# Fitting a minibinder to a bacterial cyclic nucleotide-binding domain

A small protein binding this bacterial cyclic nucleotide-binding domain faces a mixed surface of helices, strands and loops, where nonpolar side chains lie beside polar and charged ones. Covering the nonpolar groups is favorable, but any polar group buried with them needs a partner to replace the water it loses.

The target sequence: MTTIDLFANAKDFEIIPEGQVIFAQGGIADHMYVVIEGEVEIFIDGKLLDTTSAGGIVGEMALIYSTPRSATAIAKTECKLVPVDQKRFNFLVQQTPNFAINVMKIMVERIRKLDALVLSH

The starting binder, 84 residues long: SALRKFLRIIERISEENGFEDPADYLLLFLLAYADEEERDKVIEEFSKVLGKKKARRIKRILENDPEYRRYARRFRRIIRRYLY

Computed backbone of the complex, before any changes:
Amino acid sequence: MTTIDLFANAKDFEIIPEGQVIFAQGGIADHMYVVIEGEVEIFIDGKLLDTTSAGGIVGEMALIYSTPRSATAIAKTECKLVPVDQKRFNFLVQQTPNFAINVMKIMVERIRKLDALVLSH
Amino acid sequence: SALRKFLRIIERISEENGFEDPADYLLLFLLAYADEEERDKVIEEFSKVLGKKKARRIKRILENDPEYRRYARRFRRIIRRYLY
Repeated sequence: MTTIDLFANAKDFEIIPEGQVIFAQGGIADHMYVVIEGEVEIFIDGKLLDTTSAGGIVGEMALIYSTPRSATAIAKTECKLVPVDQKRFNFLVQQTPNFAINVMKIMVERIRKLDALVLSH
Repeated sequence: SALRKFLRIIERISEENGFEDPADYLLLFLLAYADEEERDKVIEEFSKVLGKKKARRIKRILENDPEYRRYARRFRRIIRRYLY
């Protein structure tokens, strides 16, 4: 069961037009997003860290650690996103092992990219 | 690579302690990035998922593994210094 399958029938999705800011670095966070359709660019201090698409997530760090947004997320294309708050996140981690695995894979890849970005300076 | 070594350390701890649930593995992973204040918050939230006894056991195991603490600190610095 894929991440997209878990949210296939979600009624609380949001449509974000191409070029719009989904959330800004430093902003207040009370949820993350799952990307159902489209591409999202993730920027830290104005530098592109990652581009993620269907099945990806954005905003997980701020939700998990209860901190301000650590990055800016911008819709590269029109996006269909599902918001996931702390309660829903905890439920999915508990009830859906593949969700937890997917979160870890995405975070590992972003840490790799951040490590590479820092070393380039 | 340092990331690959860190993931191997997490795998070793999981094997040594019989952590088979992905939620256990996720907690091990997440505590690497938490500072002292954030650690308490992460443990509190995951206690609701894993139970307080298991979350406390995981915290104690990680506190007593010098290899884990060394590699986790490196990756925390990368994320925290750049962003916070």

Every structure and binding effect described here is inferred by computation, not observed in an experiment. Each candidate carries substitutions in the binder and is compared with the incumbent, the best design so far. The first incumbent is the starting binder, which has no reliably predicted position on the target.

## L26G/I79V

L26 lies in binder helix 2 and I79 in helix 5, neither with known target contacts. Does L26G/I79V compromise predicted binding relative to the incumbent?

Yes, it does. Both substitutions remove nonpolar bulk, and glycine tends to loosen helices. With neither design reliably placed, however, any explanation is tentative.

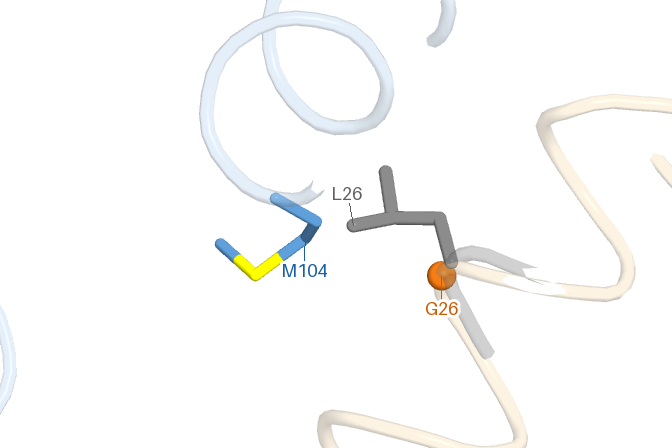
An overlay at L26G near target M104, with the old side chain gray, the new one orange and target residues blue. Here and below, any dashes link polar atoms that lie close in one sampled model; only those that persist from model to model count as bonds in the text.

## E45H/Y82I

E45 in helix 3 and Y82 in helix 5 have no assignable partners. How is predicted binding affected by E45H/Y82I?

Negatively. The candidate gives up a negative charge and a phenol ring, and its position remains uncertain, so contacts cannot explain the loss.

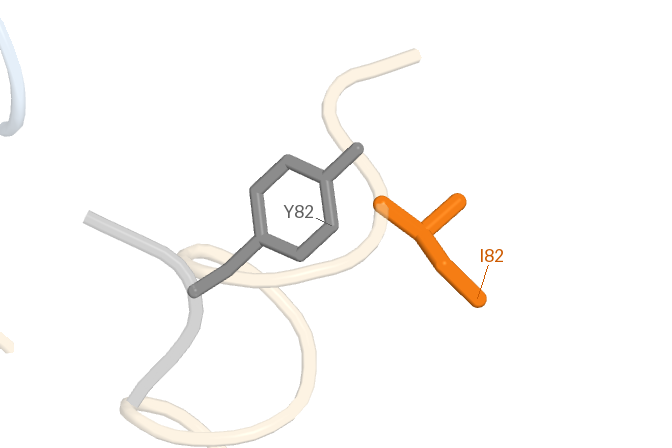
An overlay at Y82I, with no target residue close enough to draw.

## F75I/I78M

F75 and I78 are nonpolar residues of helix 5, with unknown contacts. After F75I/I78M, how well is the binder expected to bind?

Probably less well than before. Exchanging a ring for a branched chain and a branched chain for a flexible one yields no dependable interface.

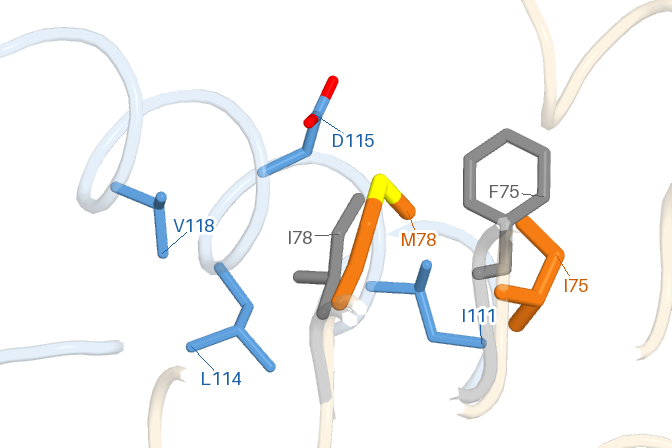
I78M and F75I, with target I111, L114, D115 and V118.

## P22Y/Y25E

P22 and Y25 sit early in helix 2, without defined partners. The P22Y/Y25E candidate and the incumbent are predicted to bind about equally: true or false?

False; the candidate is predicted to bind worse and is still unplaced. Proline often suits the start of a helix, so its removal may matter, as may the new charge.

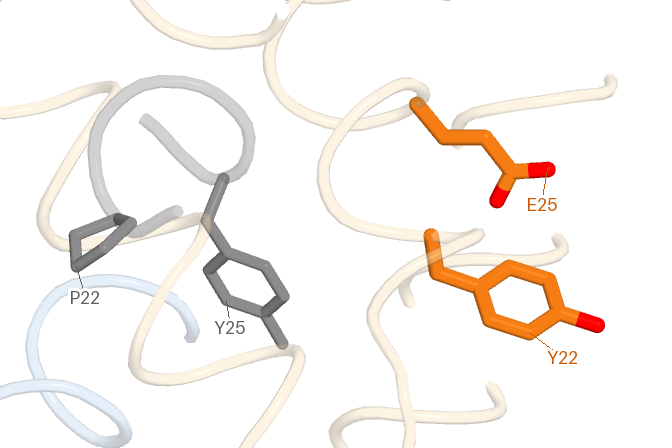
An overlay at P22Y and Y25E, with no target residue within drawing range.

## E38M/F46Y

E38 and F46 belong to helix 3, and what they touch is unresolved. Does E38M/F46Y weaken modelled binding?

Yes. One position loses its charge and the other gains a hydroxyl, but no trustworthy complex emerges to show why that hurts.

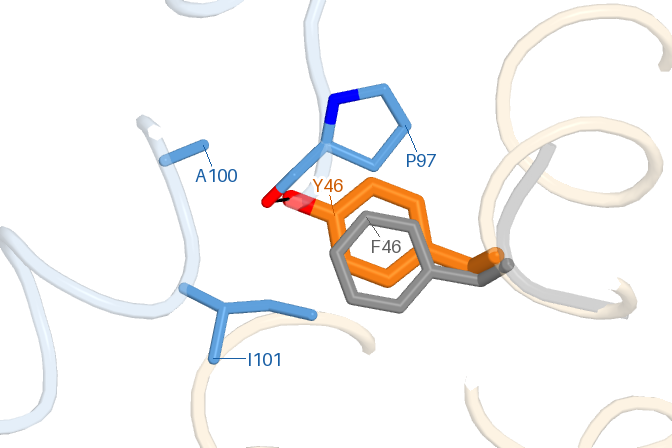
An overlay at F46Y, with target P97, A100 and I101.

## L30V/V49I

Neither L30 in helix 2 nor V49 in helix 3 has established contacts. What does L30V/V49I do to predicted binding?

It lowers it. One side chain loses a carbon and the other gains one. The binder remains unplaced, and the two effects cannot be separated.

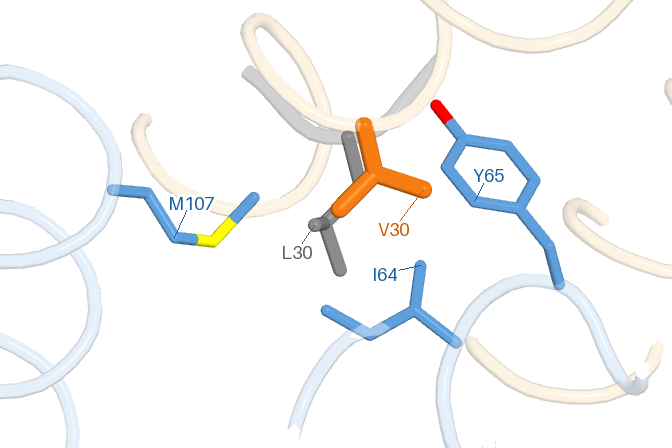
L30V, with target I64, Y65 and M107.

## F29L/V49R

F29 in helix 2 and V49 in helix 3 are nonpolar, with undetermined partners. After F29L/V49R, how well should the binder bind?

Probably less well, by the prediction. Losing a ring or adding a long, charged chain could be responsible, but there is no settled interface to consult.

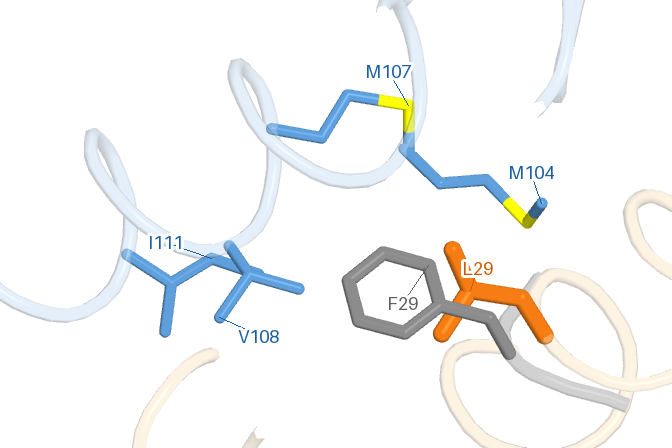
F29L, with target M104, M107, V108 and I111.

## I78V/L83F

I78 is in helix 5 and L83 in the tail beyond it, both without known contacts. I78V/L83F leaves computed binding about the same: true or false?

False; computed binding is worse. Shrinking one nonpolar group and enlarging another leaves the placement as uncertain as before.

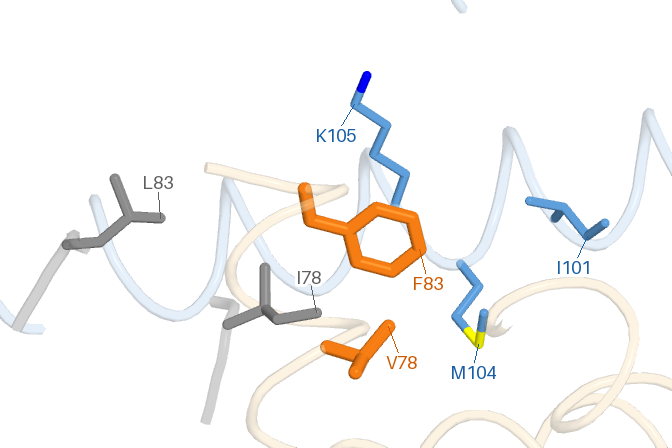
An overlay at L83F and I78V, with target I101, M104 and K105.

## K41F/F46L

K41 and F46, in helix 3, have no identifiable partners. Does K41F/F46L compromise predicted binding?

Yes. A ring replaces a charge at one position and a ring is lost at the other, with no credible complex to explain the result.

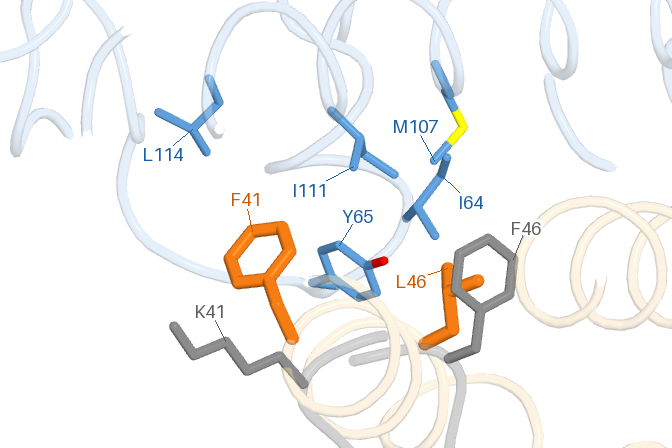
An overlay at K41F and F46L, with target I64, Y65, M107, I111 and L114.

## E45K/V49I

E45 and V49 lie a turn apart on helix 3, with contacts unresolved. How is predicted binding affected by E45K/V49I?

Positively. The binder now takes a well-defined position, and this candidate becomes the incumbent. K45 hydrogen-bonds to the backbone of target L63 and I64 and to target S66 and Q86, also resting against Q86. I49 packs against target N90, V93 and Q94.

Lysine can donate hydrogen bonds to backbone carbonyls, which charged glutamate cannot, and this plausibly anchors the helix. V49I did not rescue the design when paired with L30V, but neither substitution is tested alone.

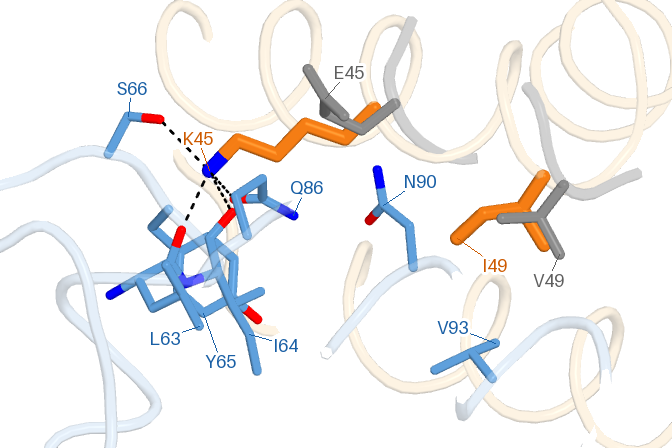
E45K and V49I, with target L63, I64, Y65, S66, Q86, N90 and V93.

## L30Y/E38I

L30 packs against target I64, Y65 and M107, and its backbone hydrogen-bonds to Y65. E38 also lies against target Y65. After L30Y/E38I, how well is the binder expected to bind?

Probably far less well, and its defined position is lost. Tyrosine may crowd a space suited to leucine, while isoleucine changes both shape and charge beside target Y65.

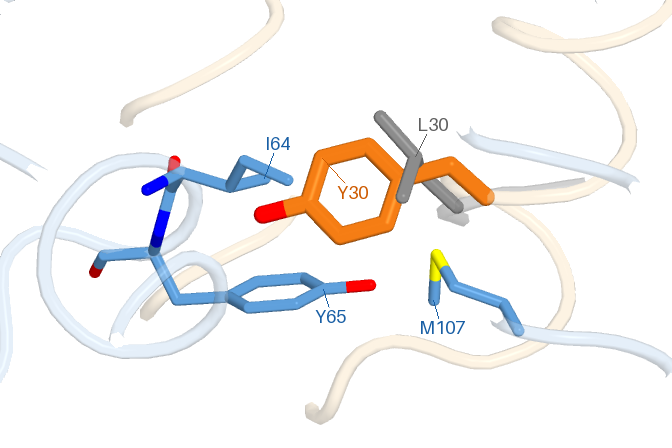
An overlay at L30Y, with target I64, Y65 and M107.

## K41A/F46L

K41 grazes target Y65 and S66, and F46 only brushes target V93. The K41A/F46L candidate and the incumbent are predicted to bind about equally: true or false?

False; predicted binding is much worse, with no reliable placement. Such light contacts hardly explain this. F46L appears in both unsuccessful pairs that include position 41, so the ring may support the binder's own fold.

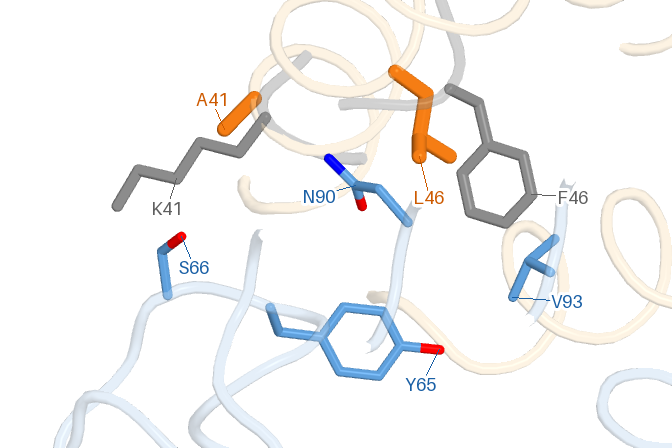
An overlay at F46L and K41A, with target Y65, S66, N90 and V93.

## A34D/Y82F

A34, in the loop after helix 2, touches target Y65. Y82 rests on target L114, L117 and V118. Does A34D/Y82F compromise modelled binding?

Yes, severely, and the complex becomes uncertain. Aspartate may force a charge against the target's aromatic ring, though loss of the Y82 hydroxyl could also contribute.

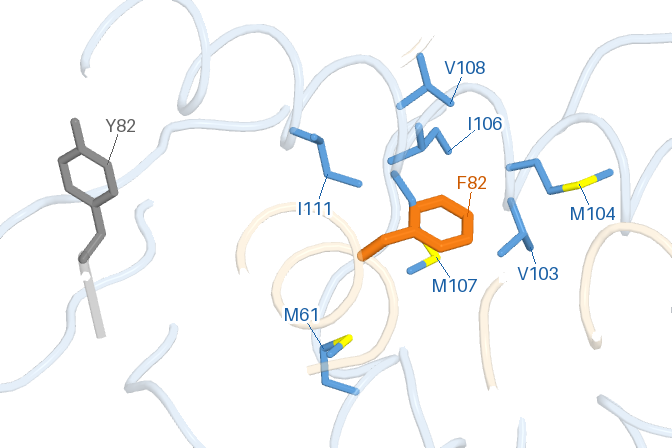
An overlay at Y82F, with target residues including M61, M104, M107 and I111.

## E38I/K45V

E38 contacts target Y65, while K45 hydrogen-bonds to target L63, I64, S66 and Q86. How does predicted binding respond to E38I/K45V?

Very negatively; the binder no longer settles in place. Valine's side chain cannot make lysine's hydrogen bonds, a likely cause. However, E38I also featured in an earlier large loss and may share the blame.

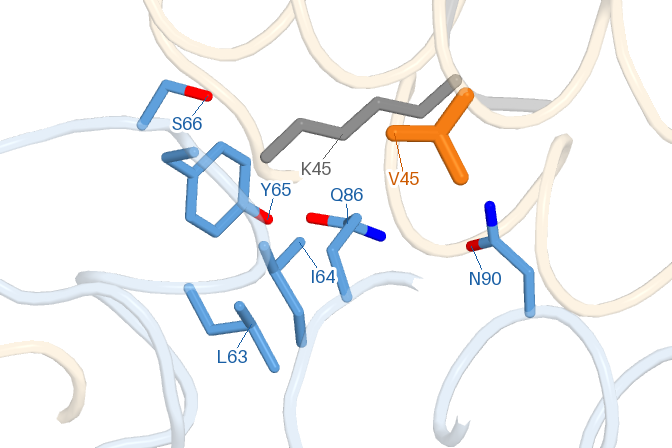
An overlay at K45V, with target L63, I64, Y65, S66, Q86 and N90.

## K41R/I79A

K41 makes glancing contact with target Y65 and S66, as I79 does with target I111 and L114. After K41R/I79A, how well is the binder expected to bind?

Probably far better, and this candidate is the new incumbent. R41 hydrogen-bonds to the backbone of target Y65, while A79 has no consistent target contact. Elsewhere, binder Y82 gains packing against target D115, L83 against target I111, and Y84 against target I42.

Arginine's longer reach may secure helix 3, and alanine may give the tail room to settle. The substitutions share the credit.

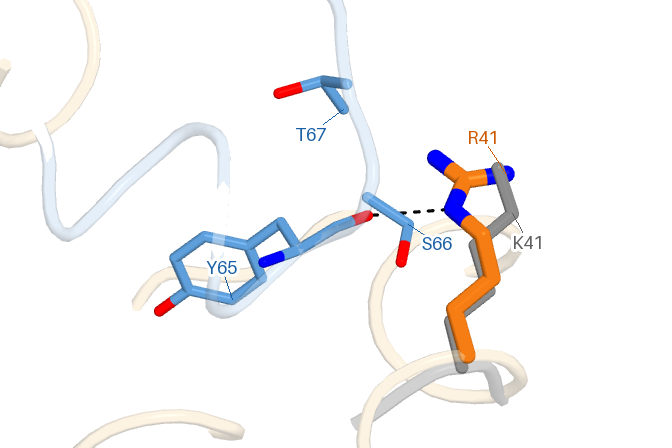
K41R, with target Y65, S66 and T67.

## D24N/Y25T

In helix 2, D24 has no persistent target contact and Y25 lies against target M104. D24N/Y25T leaves predicted binding about unchanged: true or false?

False; it is predicted to be far worse, and the placement becomes unreliable. Threonine probably cannot cover methionine as a broad ring does. Neutralizing D24 might also unsettle the start of the helix.

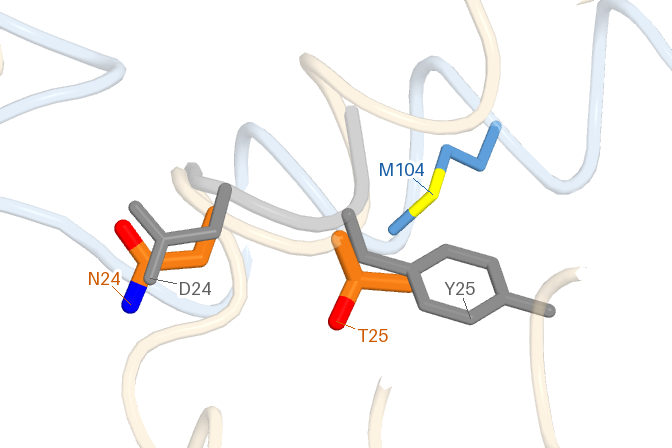
Y25T and D24N, with target M104.

## L26F/F29L

L26 packs against target V93, A100 and M104, and F29 against target M104, M107 and V108. Does L26F/F29L compromise computed binding?

Yes, greatly, leaving no dependable complex. The swap preserves composition but moves the ring by a helical turn, perhaps overfilling one spot and underfilling the next. Greasiness alone appears insufficient.

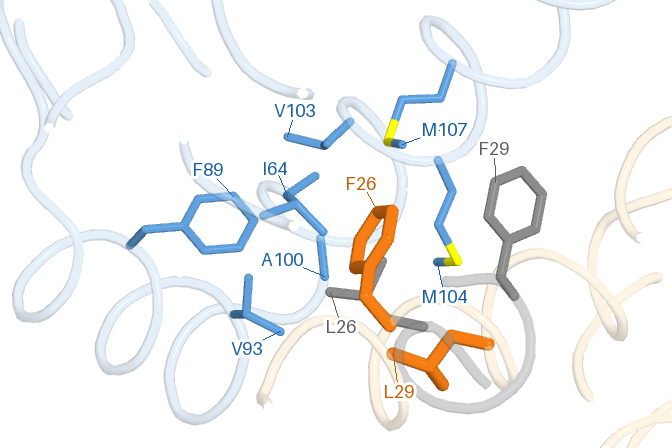
L26F and F29L, with target residues including V93, A100, M104 and M107.

## Y33F/R74K

Y33, at the end of helix 2, packs against target I111. R74 in helix 5 has no lasting target contact. How is predicted binding affected by Y33F/R74K?

Positively, and the candidate takes over as incumbent. F33 keeps the contact with target I111, and K74 likewise has no steady partner, so contacts do not explain the gain. Removing a hydroxyl beside a nonpolar surface may lower the cost of shedding water, but R74K could contribute too.

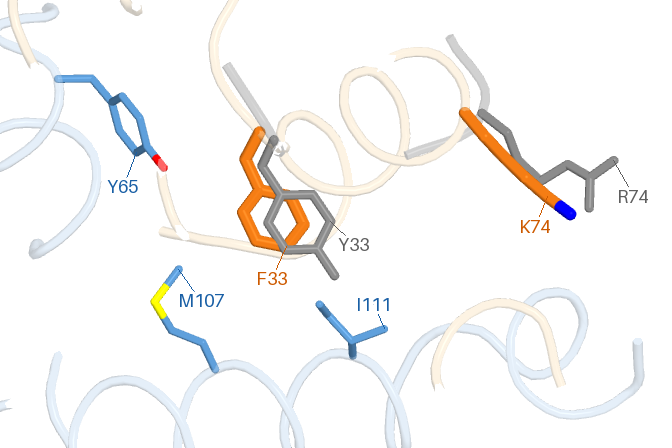
Y33F and R74K, with target Y65, M107 and I111.

## R80E/Y84K

R80 in helix 5 has no regular target partner. The terminal Y84 packs against target I42, D50, V58 and R110. It hydrogen-bonds to target D50, T52 and R110, and backbone to backbone with target G59. After R80E/Y84K, how well should the binder bind?

Probably far less well, by the prediction. K84 merely skims target R69 and S70, E80 finds no steady partner, and binder I49 loses its backbone hydrogen bond to target Q94. Lysine probably cannot replace tyrosine's combination of flat ring and hydroxyl, although the charge reversal at 80 may add to the loss.

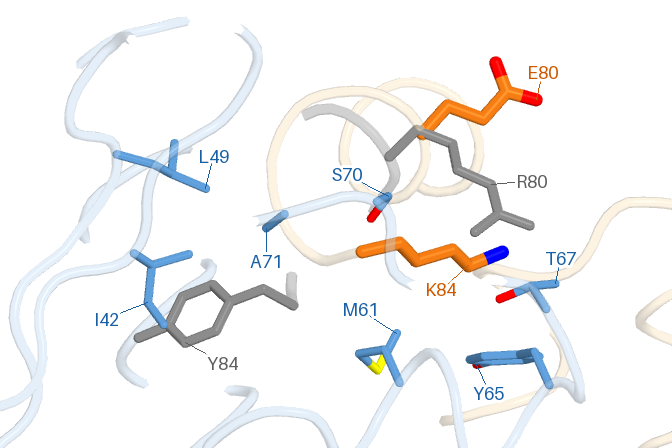
Y84K and R80E, with target residues including I42, L49, M61, S70 and A71.

## The resulting design

The best design overall carries Y33F/K41R/E45K/V49I/R74K/I79A. It has a confidently modelled interface and is predicted to bind far better than the starting binder.

Its sequence: SALRKFLRIIERISEENGFEDPADYLLLFLLAFADEEERDRVIEKFSKILGKKKARRIKRILENDPEYRRYARKFRRIARRYLY

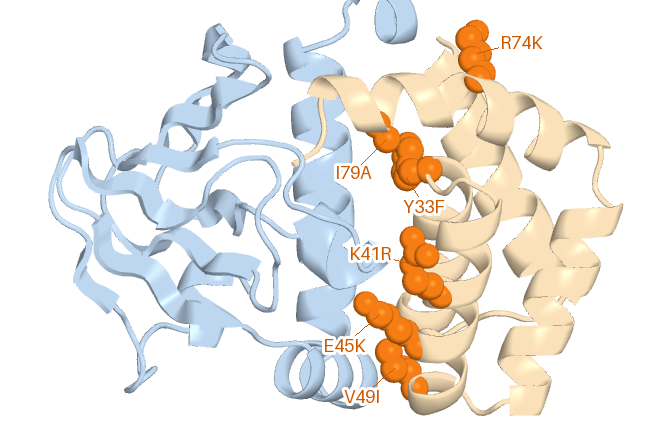
The final complex, with the target pale blue, the binder pale orange and side chains that differ from the start as orange spheres.

## What this target wants from a binder

The predictions favor a closely fitted nonpolar face against the target's helices. Binder Y25, L26, F29, L30 and F33 cover target V93, A100, M104, M107, V108 and I111, with rings at 25, 29 and 33 and leucines at 26 and 30. Binder L3, L7, P22 and I49 extend this face.

Around target L63 to S66, they favor long hydrogen-bond donors, R41 and K45, that reach the backbone. Binder L30, A34, E38 and V42 surround target Y65.

At the tail, they favor a small residue at 79, Y82 and L83 packed near target L114 and I111, and a tyrosine at 84 that both packs and hydrogen-bonds near target D50 and R110.

They disfavor resizing the nonpolar residues at 25, 26, 29, 30 and 46, placing a charge at 34 or isoleucine at 38, shortening the donors, and replacing Y84 with lysine. Because the substitutions all come in pairs, each single-position preference remains an inference.